# Shaping a nanobody against a HicB family protein from Dielma fastidiosa

The target is a putative RNase H-like HicB family nuclease from Dielma fastidiosa. The nanobody's site spans several strands, nearby loops and one face of a helix, mixing hydrophobic side chains with polar and charged ones.

Target sequence: MLGKFYYPAVFTIADDGITVTYPDFDFIVTQGMNLQEAFEKAEEALGIGIADYLERGIMPPAASDILKYKTSENTYTALISIDMDEWTKTYSTKSIRKNVTLPAWLNQLAEKENINFSSLLQEALLQKMGLSKRHQ

Starting nanobody sequence: QVQLQESGGGLVQAGGSLRLSCAASGFTFSAYIMGWYRQAPGKEREFVAAIAANGVTVYADSVKGRFTISRDNAKNTVYLQMNSLKPEDTAVYYCAAADSVLVPLNSEWGQGTQVTVSS

Predicted structure:
Amino acid sequence: MLGKFYYPAVFTIADDGITVTYPDFDFIVTQGMNLQEAFEKAEEALGIGIADYLERGIMPPAASDILKYKTSENTYTALISIDMDEWTKTYSTKSIRKNVTLPAWLNQLAEKENINFSSLLQEALLQKMGLSKRHQ
Amino acid sequence: QVQLQESGGGLVQAGGSLRLSCAASGFTFSAYIMGWYRQAPGKEREFVAAIAANGVTVYADSVKGRFTISRDNAKNTVYLQMNSLKPEDTAVYYCAAADSVLVPLNSEWGQGTQVTVSS
């Protein structure tokens, strides 16, 4: 069981975007075009950063007290939480086998064109869910 | 595909300066977060600096005030100006790129350039 993690994040607001950093991690940098996207990217970035530590068998650093960080004119501090047990189920890079059924005519056409079913399914799922590819 | 090529490494005396360059291709450079990592013999690769697409910079504590990261979107190039170099800065320096999150697991990497700082 990996558990839940909580870290303060600093959002630096500029004219053409928002940059997110974590005071407790010097290697996590992400960005979004608006506050909603930046928040979503902050959660994703935290999960990836924590996974990097846990994969190596190392516990992440202790979180700083959010009250230590004050809001300024162009910065915003928020506590970001992540459930690493749920995160690893959603963002694991492990491939999972799925059995699917297709109309025979469609399967035959796709095989003739040498279509990679796994890759195409992944692309379609990402598009349906409003997500973008990370590793291609 | 994504290609990153570092240059500008070498041997320098302590207190000296070097400027690293990383030429990038195969992606929309102006939209990516760019960064530098380094790895000394027998140590893990560690973060040095990053620059977001909007120009916001982040530095490791060990290099703040001595190193400056910058980017030239017209040349698809990121730079690391390294001043007041110390023997502890000796490492292979790697350029890194990511479209959304710059972390080791989510980054594209260059081949590295050696920096050696003699005492």
């Amino acid at each position: 069981m990996l558990g839940k993690f909580y870290y303060p994040a600093v959002f630096t607001i500029a004219d053409d975007g928002i940059t997110v950093t974590y005071p407790d991690f010097d290697f996590i940098v992400t960005q979004g075009m608006n506050l909603q996207e930046a928040f979503e990217k902050a959660e994703e970035a935290l999960g990836i950063g924590i996974a990097d530590y846990l994969e190596r068998g190392i516990m992440p650093p202790a979180a700083s007290d959010i009250l230590k960080y004050k809001t300024s004119e162009n910065t915003y501090t928020a506590l970001i939480s992540i459930d690493m047990d749920e995160w690893t189920k959603t963002y694991s890079t492990k491939s999972i086998r799925k059995n699917v059924t297709l109309p025979a005519w469609l399967n035959q056409l796709a095989e003739k064109e040498n279509i990679n079913f796994s890759s195409l399914l992944q692309e379609a799922l990402l598009q349906k869910m409003g997500l973008s590819k990370r590793h291609q | 595909q994504v290609q990153l090529q570092e240059s500008g490494g070498g041997l320098v005396q302590a207190g000296g300066s070097l400027r690293l360059s990383c030429a990038a291709s195969g992606f929309t450079f102006s939209a990516y977060i760019m960064g530098w990592y380094r790895q000394a013999p027998g140590k893990e690769r560690e973060f040095v600096a990053a620059i977001a697409a909007n120009g916001v910079t982040v530095y490791a504590d060990s290099v703040k005030g001595r190193f400056t990261i910058s980017r030239d979107n017209a040349k698809n190039t990121v730079y690391l100006q390294m001043n007041s170099l110390k023997p502890e800065d000796t490492a292979v320096y790697y350029c890194a790129a990511a479209d959304s999150v710059l972390v080791p697991l989510n980054s594209e990497w260059g081949q590295g350039t050696q920096v050696t700082v003699s005492s």

All structures and outcomes here are a model's predictions, plausible but untested by experiment. Numbering runs sequentially along each chain and follows no antibody scheme. Each variant is built on the running best and compared with it.

## CDR2 on the strands, CDR3 by the helix

What does A50M do in CDR2, where the alanine only grazes target V29?

Predicted affinity is probably lower, so the starting design stays. The methionine rests against V29, but binder I33 loses its own contact with that residue, and binder V103 leaves target I48. The longer side chain may simply displace existing packing.

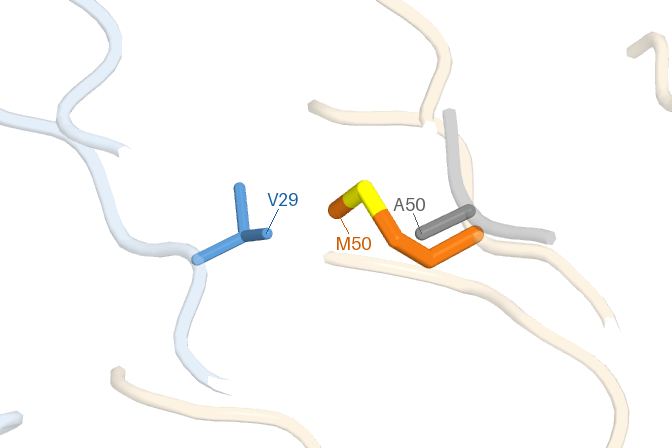
A50M beside target V29, with the old side chain in gray, the new one in orange and the target in blue. Each close-up shows one of several predicted models, with close polar atoms joined by dashes; a bond that most other predictions lack is treated as absent in the text.

How does V58W fare, given that this CDR2 valine lies against target V29?

The modelled interaction gets weaker, and valine is retained. The variant cannot be placed reliably on the target, so its contacts are unknown. Tryptophan may be too bulky for the space.

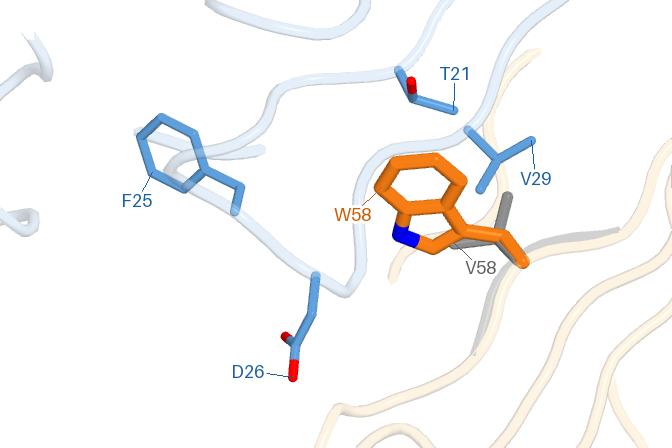
V58W laid onto the earlier design's pose, with target T21, F25, D26 and V29.

What follows from N106S, which shortens a CDR3 residue resting on target I48?

Predicted affinity is about the same, and the swap is not kept. The pose shifts and the serine hardly reaches I48, which suggests that the asparagine's contact contributes little.

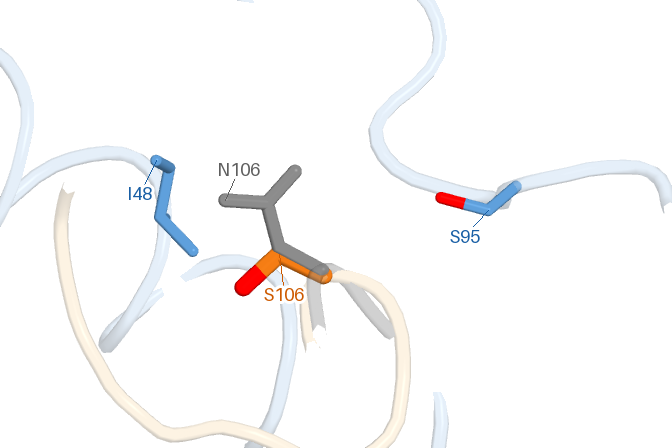
N106S with target I48 and S95, the old binder laid onto the new pose.

What about A53T in CDR2, where the alanine's backbone hydrogen-bonds to target Q31?

The modelled interaction holds steady, and alanine stays. Threonine also bonds to Q31, and new packing appears on target V29 and E55. However, binder A31 loses its backbone bond to Q31, and contacts with target T30 and I48 drop away. Gains and losses seem to cancel.

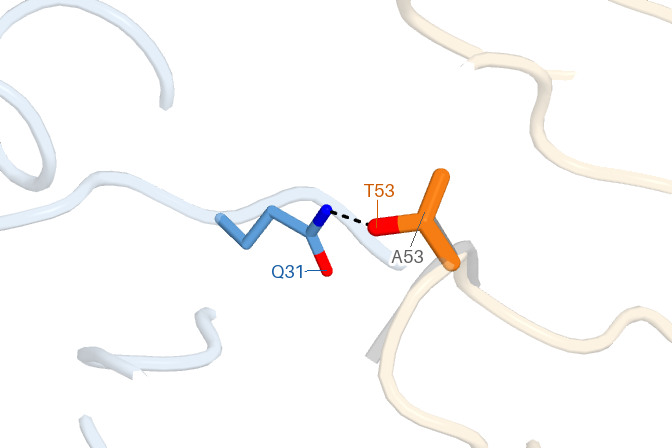
A53T with target Q31, the old binder laid onto the new pose.

Next door, binder A52 only brushes target T19 and Q31. What does A52Y bring?

Predicted affinity falls, leaving the running best unchanged. The tyrosine settles on target V29, while binder I33 loses that contact and binder A31 loses its bond to Q31. As with A50M, added bulk in CDR2 appears to compete with CDR1.

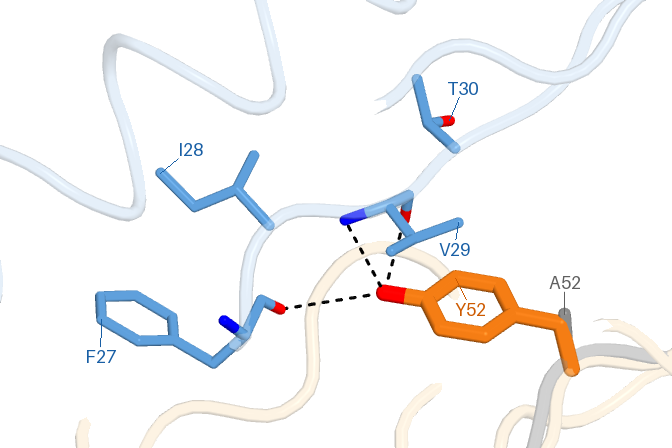
A52Y with target F27, I28, V29 and T30, the old binder laid onto the new pose.

## Around CDR3, between strand and helix

Binder L102 shares a backbone-to-backbone hydrogen bond with target V29. What happens with L102I?

Predicted affinity rises, and this variant becomes the running best. The isoleucine itself only skims target F27, and the backbone bond is no longer seen. Elsewhere, binder V58 meets target F27, binder L105 meets target E55, and the backbone of binder D99 bonds to target K41. The benefit is probably indirect: branching closer to the backbone may adjust how the loop sits.

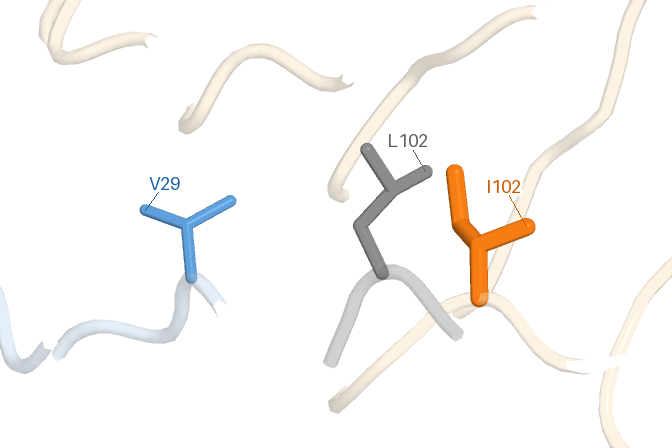
L102I beside target V29.

What is the effect of V101R, replacing a valine nestled among target I28, A45 and I48?

The modelled interaction gets much weaker, and the swap is dropped. Arginine forms a salt bridge with target E44 and touches T30, A45 and I48, but leaves I28. The pose shifts, undoing the contacts of binder V58 with target F27 and binder D99 with target K41. The salt bridge apparently cannot offset putting a long, charged side chain in a compact hydrophobic spot.

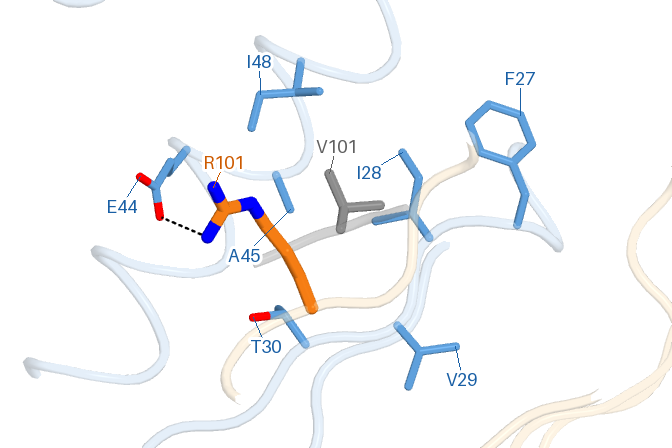
V101R among target F27, I28, V29, T30, E44, A45 and I48.

How do Y59R and S100T fare together, when binder Y59 in CDR2 grazes target D26, and binder S100 touches target E44 and bonds through its backbone to target T30?

Predicted affinity is higher, and both swaps are carried forward. The arginine remains at the fringe of D26. The threonine keeps the backbone bond, adds hydrogen bonds to target K41 and E44, and fits against both of them as well as A45 and I48. Its hydroxyl and methyl groups suit this partly polar helix face, although neither swap is tested alone, so the gain belongs to the pair.

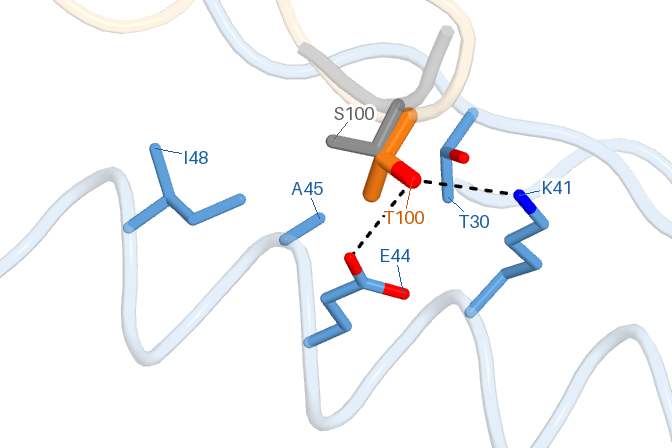
S100T with target T30, K41, E44, A45 and I48.

## Along the strands and the helix face

What comes of pairing I33D with I51W, where binder I33 in CDR1 lies across target V29, T30 and Q31, and binder I51 in CDR2 scarcely reaches V29?

Predicted affinity falls sharply, and neither swap is kept. No dependable pose emerges. Burying a charge against the strand could be costly, as could crowding CDR2 with tryptophan, but this variant cannot separate the two.

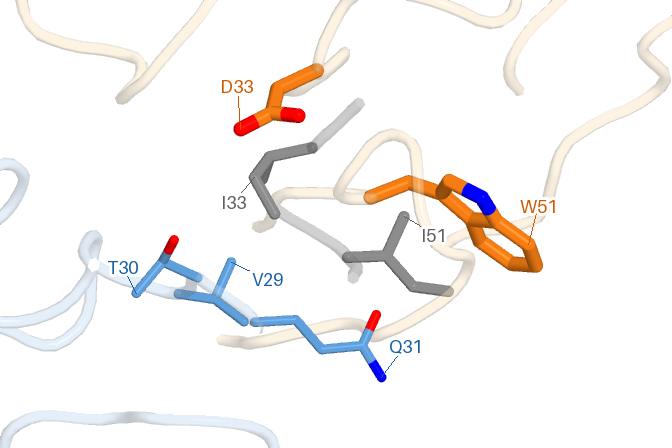
I33D and I51W with target V29, T30 and Q31.

What does V56T change, at a CDR2 valine that leans on target T19?

Predicted affinity stays level, and valine remains. Threonine keeps the contact, adds a hydrogen bond to T19 and reaches target V29. The two side chains are similar in shape, and the new bond may only repay the cost of taking water away from the hydroxyl.

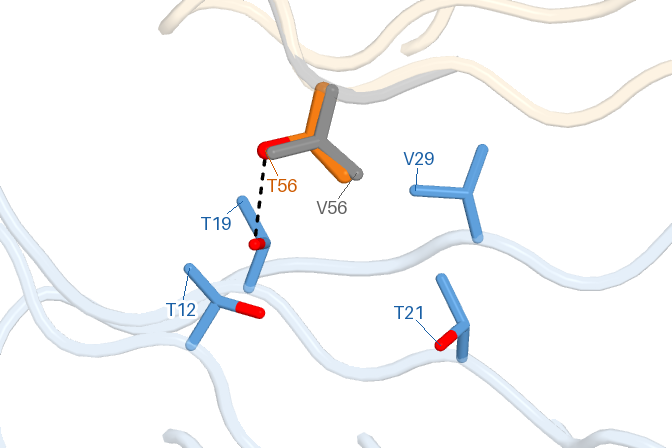
V56T with target T12, T19, T21 and V29.

How does V101N compare with the valine that sits against target I28, A45 and I48?

Predicted affinity is far lower, so valine stays. Asparagine holds on to A45 alone, and neighbouring binder T100 loses its hydrogen bond to target E44. Taken with the arginine result, this suggests that the position needs hydrophobic character, since even a modestly sized polar residue fares badly.

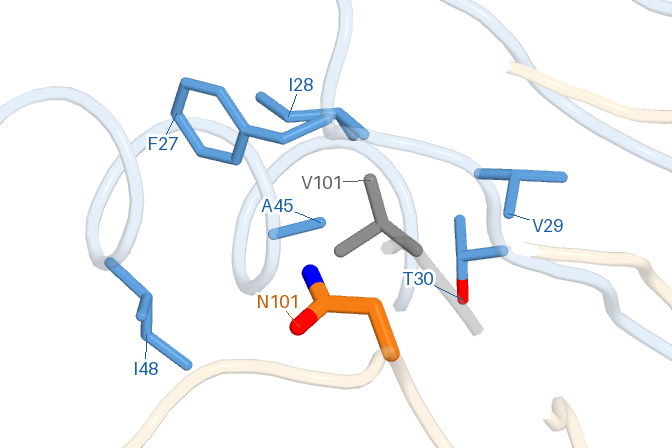
V101N among target F27, I28, V29, T30, A45 and I48.

And D99Y in CDR3, where the aspartate's backbone bonds to target K41?

The modelled interaction weakens, and the swap is set aside. Tyrosine lies against K41, but both the backbone bond and binder T100's hydrogen bond to that lysine disappear. A small acidic residue probably suits the positively charged lysine better than a ring does.

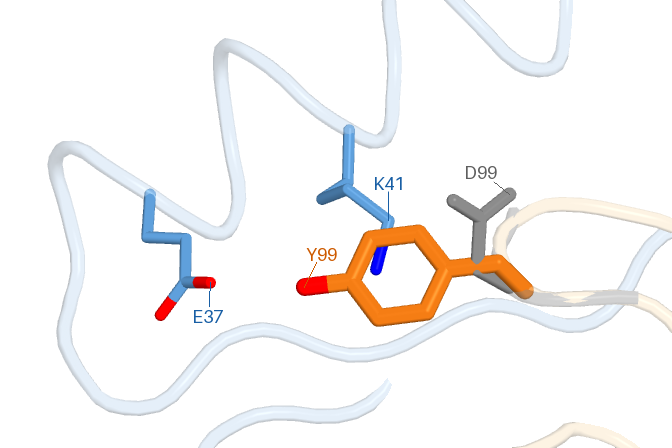
D99Y with target E37 and K41.

## The target's loops and the adjoining strand

Binder N54 in CDR2 hydrogen-bonds to target T19. What is the result of N54P?

The modelled interaction gets stronger, and proline joins the running best. It gives up the hydrogen bond and tucks against target D16 and G17, while binder V56 gains a contact with target T12. The ring may both fit this turn of the target and stiffen CDR2 in a useful shape.

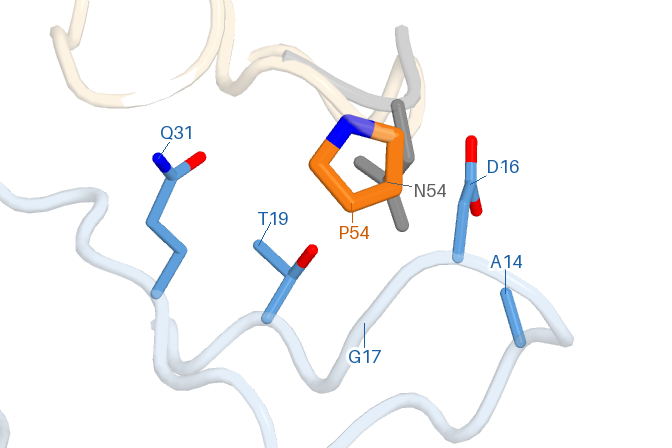
N54P with target A14, D16, G17, T19 and Q31.

What does V103W do to a CDR3 valine seated between target F27, I48 and D52?

Predicted affinity drops steeply, and valine is retained. Despite its size, tryptophan makes only glancing contact with F27 and D52, and binder V58 comes away from target F27 and I28. The ring likely cannot enter the space that valine fills.

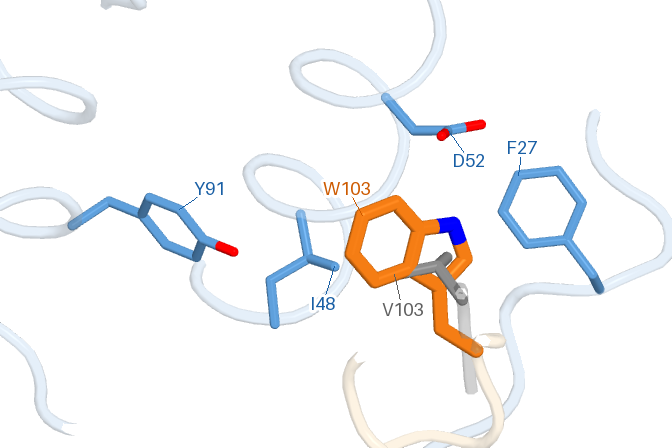
V103W with target F27, I48, D52 and Y91.

What happens with I33R, at the CDR1 isoleucine that spans target V29, T30 and Q31?

The modelled interaction becomes far weaker, so isoleucine stays. Arginine touches only T30. The backbones of binder S30 and A53 lose their bonds to Q31, and binder P54 leaves target D16. A long, charged side chain seems to replace the hydrophobic packing poorly and to unsettle both CDR1 and CDR2.

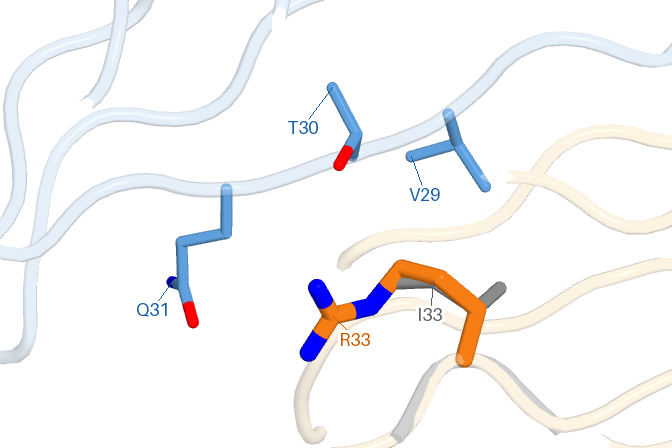
I33R with target V29, T30 and Q31, the old binder laid onto the new pose.

How does I51Y fare, given that this CDR2 isoleucine has only marginal contact with target V29?

Predicted affinity is much lower, and the swap is discarded. Tyrosine finds no lasting contact with the target, yet binder A53 loses its bond to target Q31 and binder P54 parts from target D16 and G17. The isoleucine probably supports the shape of CDR2 from within, which would also be consistent with the variant containing I51W.

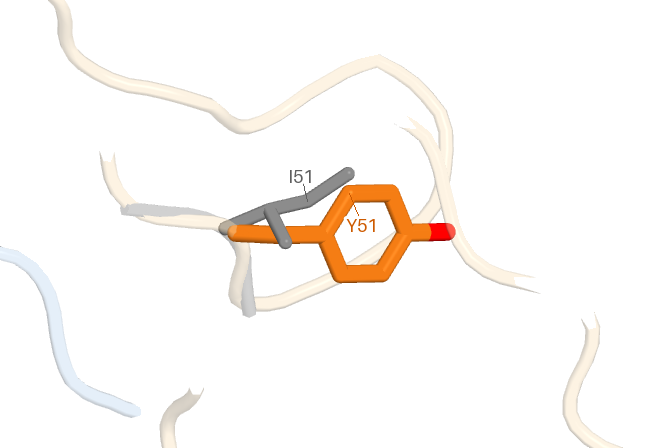
I51Y, with no target residue close enough to be drawn.

## The interface as a whole

The best design carries N54P, Y59R, S100T and L102I. Its predicted affinity is far higher than that of the start, and its interface is modelled with confidence.

Best nanobody sequence: QVQLQESGGGLVQAGGSLRLSCAASGFTFSAYIMGWYRQAPGKEREFVAAIAAPGVTVRADSVKGRFTISRDNAKNTVYLQMNSLKPEDTAVYYCAAADTVIVPLNSEWGQGTQVTVSS

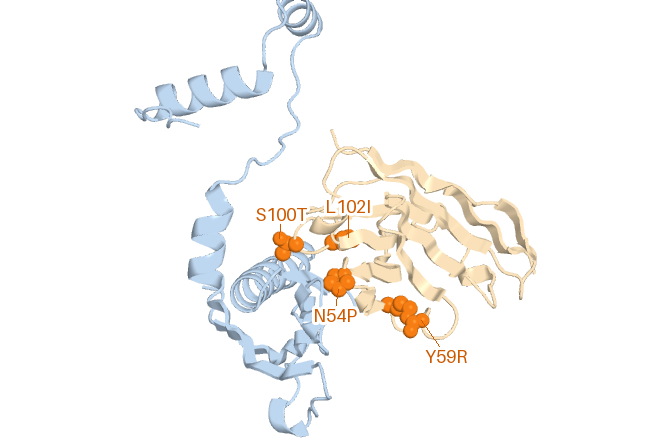
The whole final complex, with the target in pale blue, the binder in pale orange and the side chains that differ from the start as orange spheres.

What does this target want from a binder?

The predictions favor compact hydrophobic side chains at the centre of the interface. Binder I33 covers target V29 to Q31, binder V58 lies along target D26 to V29, and binder V101 and V103 fill the space around target F27, I28 and I48. The binder's framework residue F47 also rests on target D26 and F27, though no variant tests it.

Around that centre, the predictions favor aspartate at binder position 99 beside target K41, and threonine at 100 against the helix, tested only together with R59. They also favor binder residues that seem to shape the loops: I51, P54 and I102. Binder positions 53, 56 and 106 tolerate the small polar swaps tried, without predicted gain.

The changes to avoid are aromatic bulk at binder positions 51, 52, 58, 99 and 103, arginine at 33, polar or charged residues at 101, and probably methionine at 50. In these models, a new contact is worth little if making it disturbs the packing and hydrogen bonds nearby.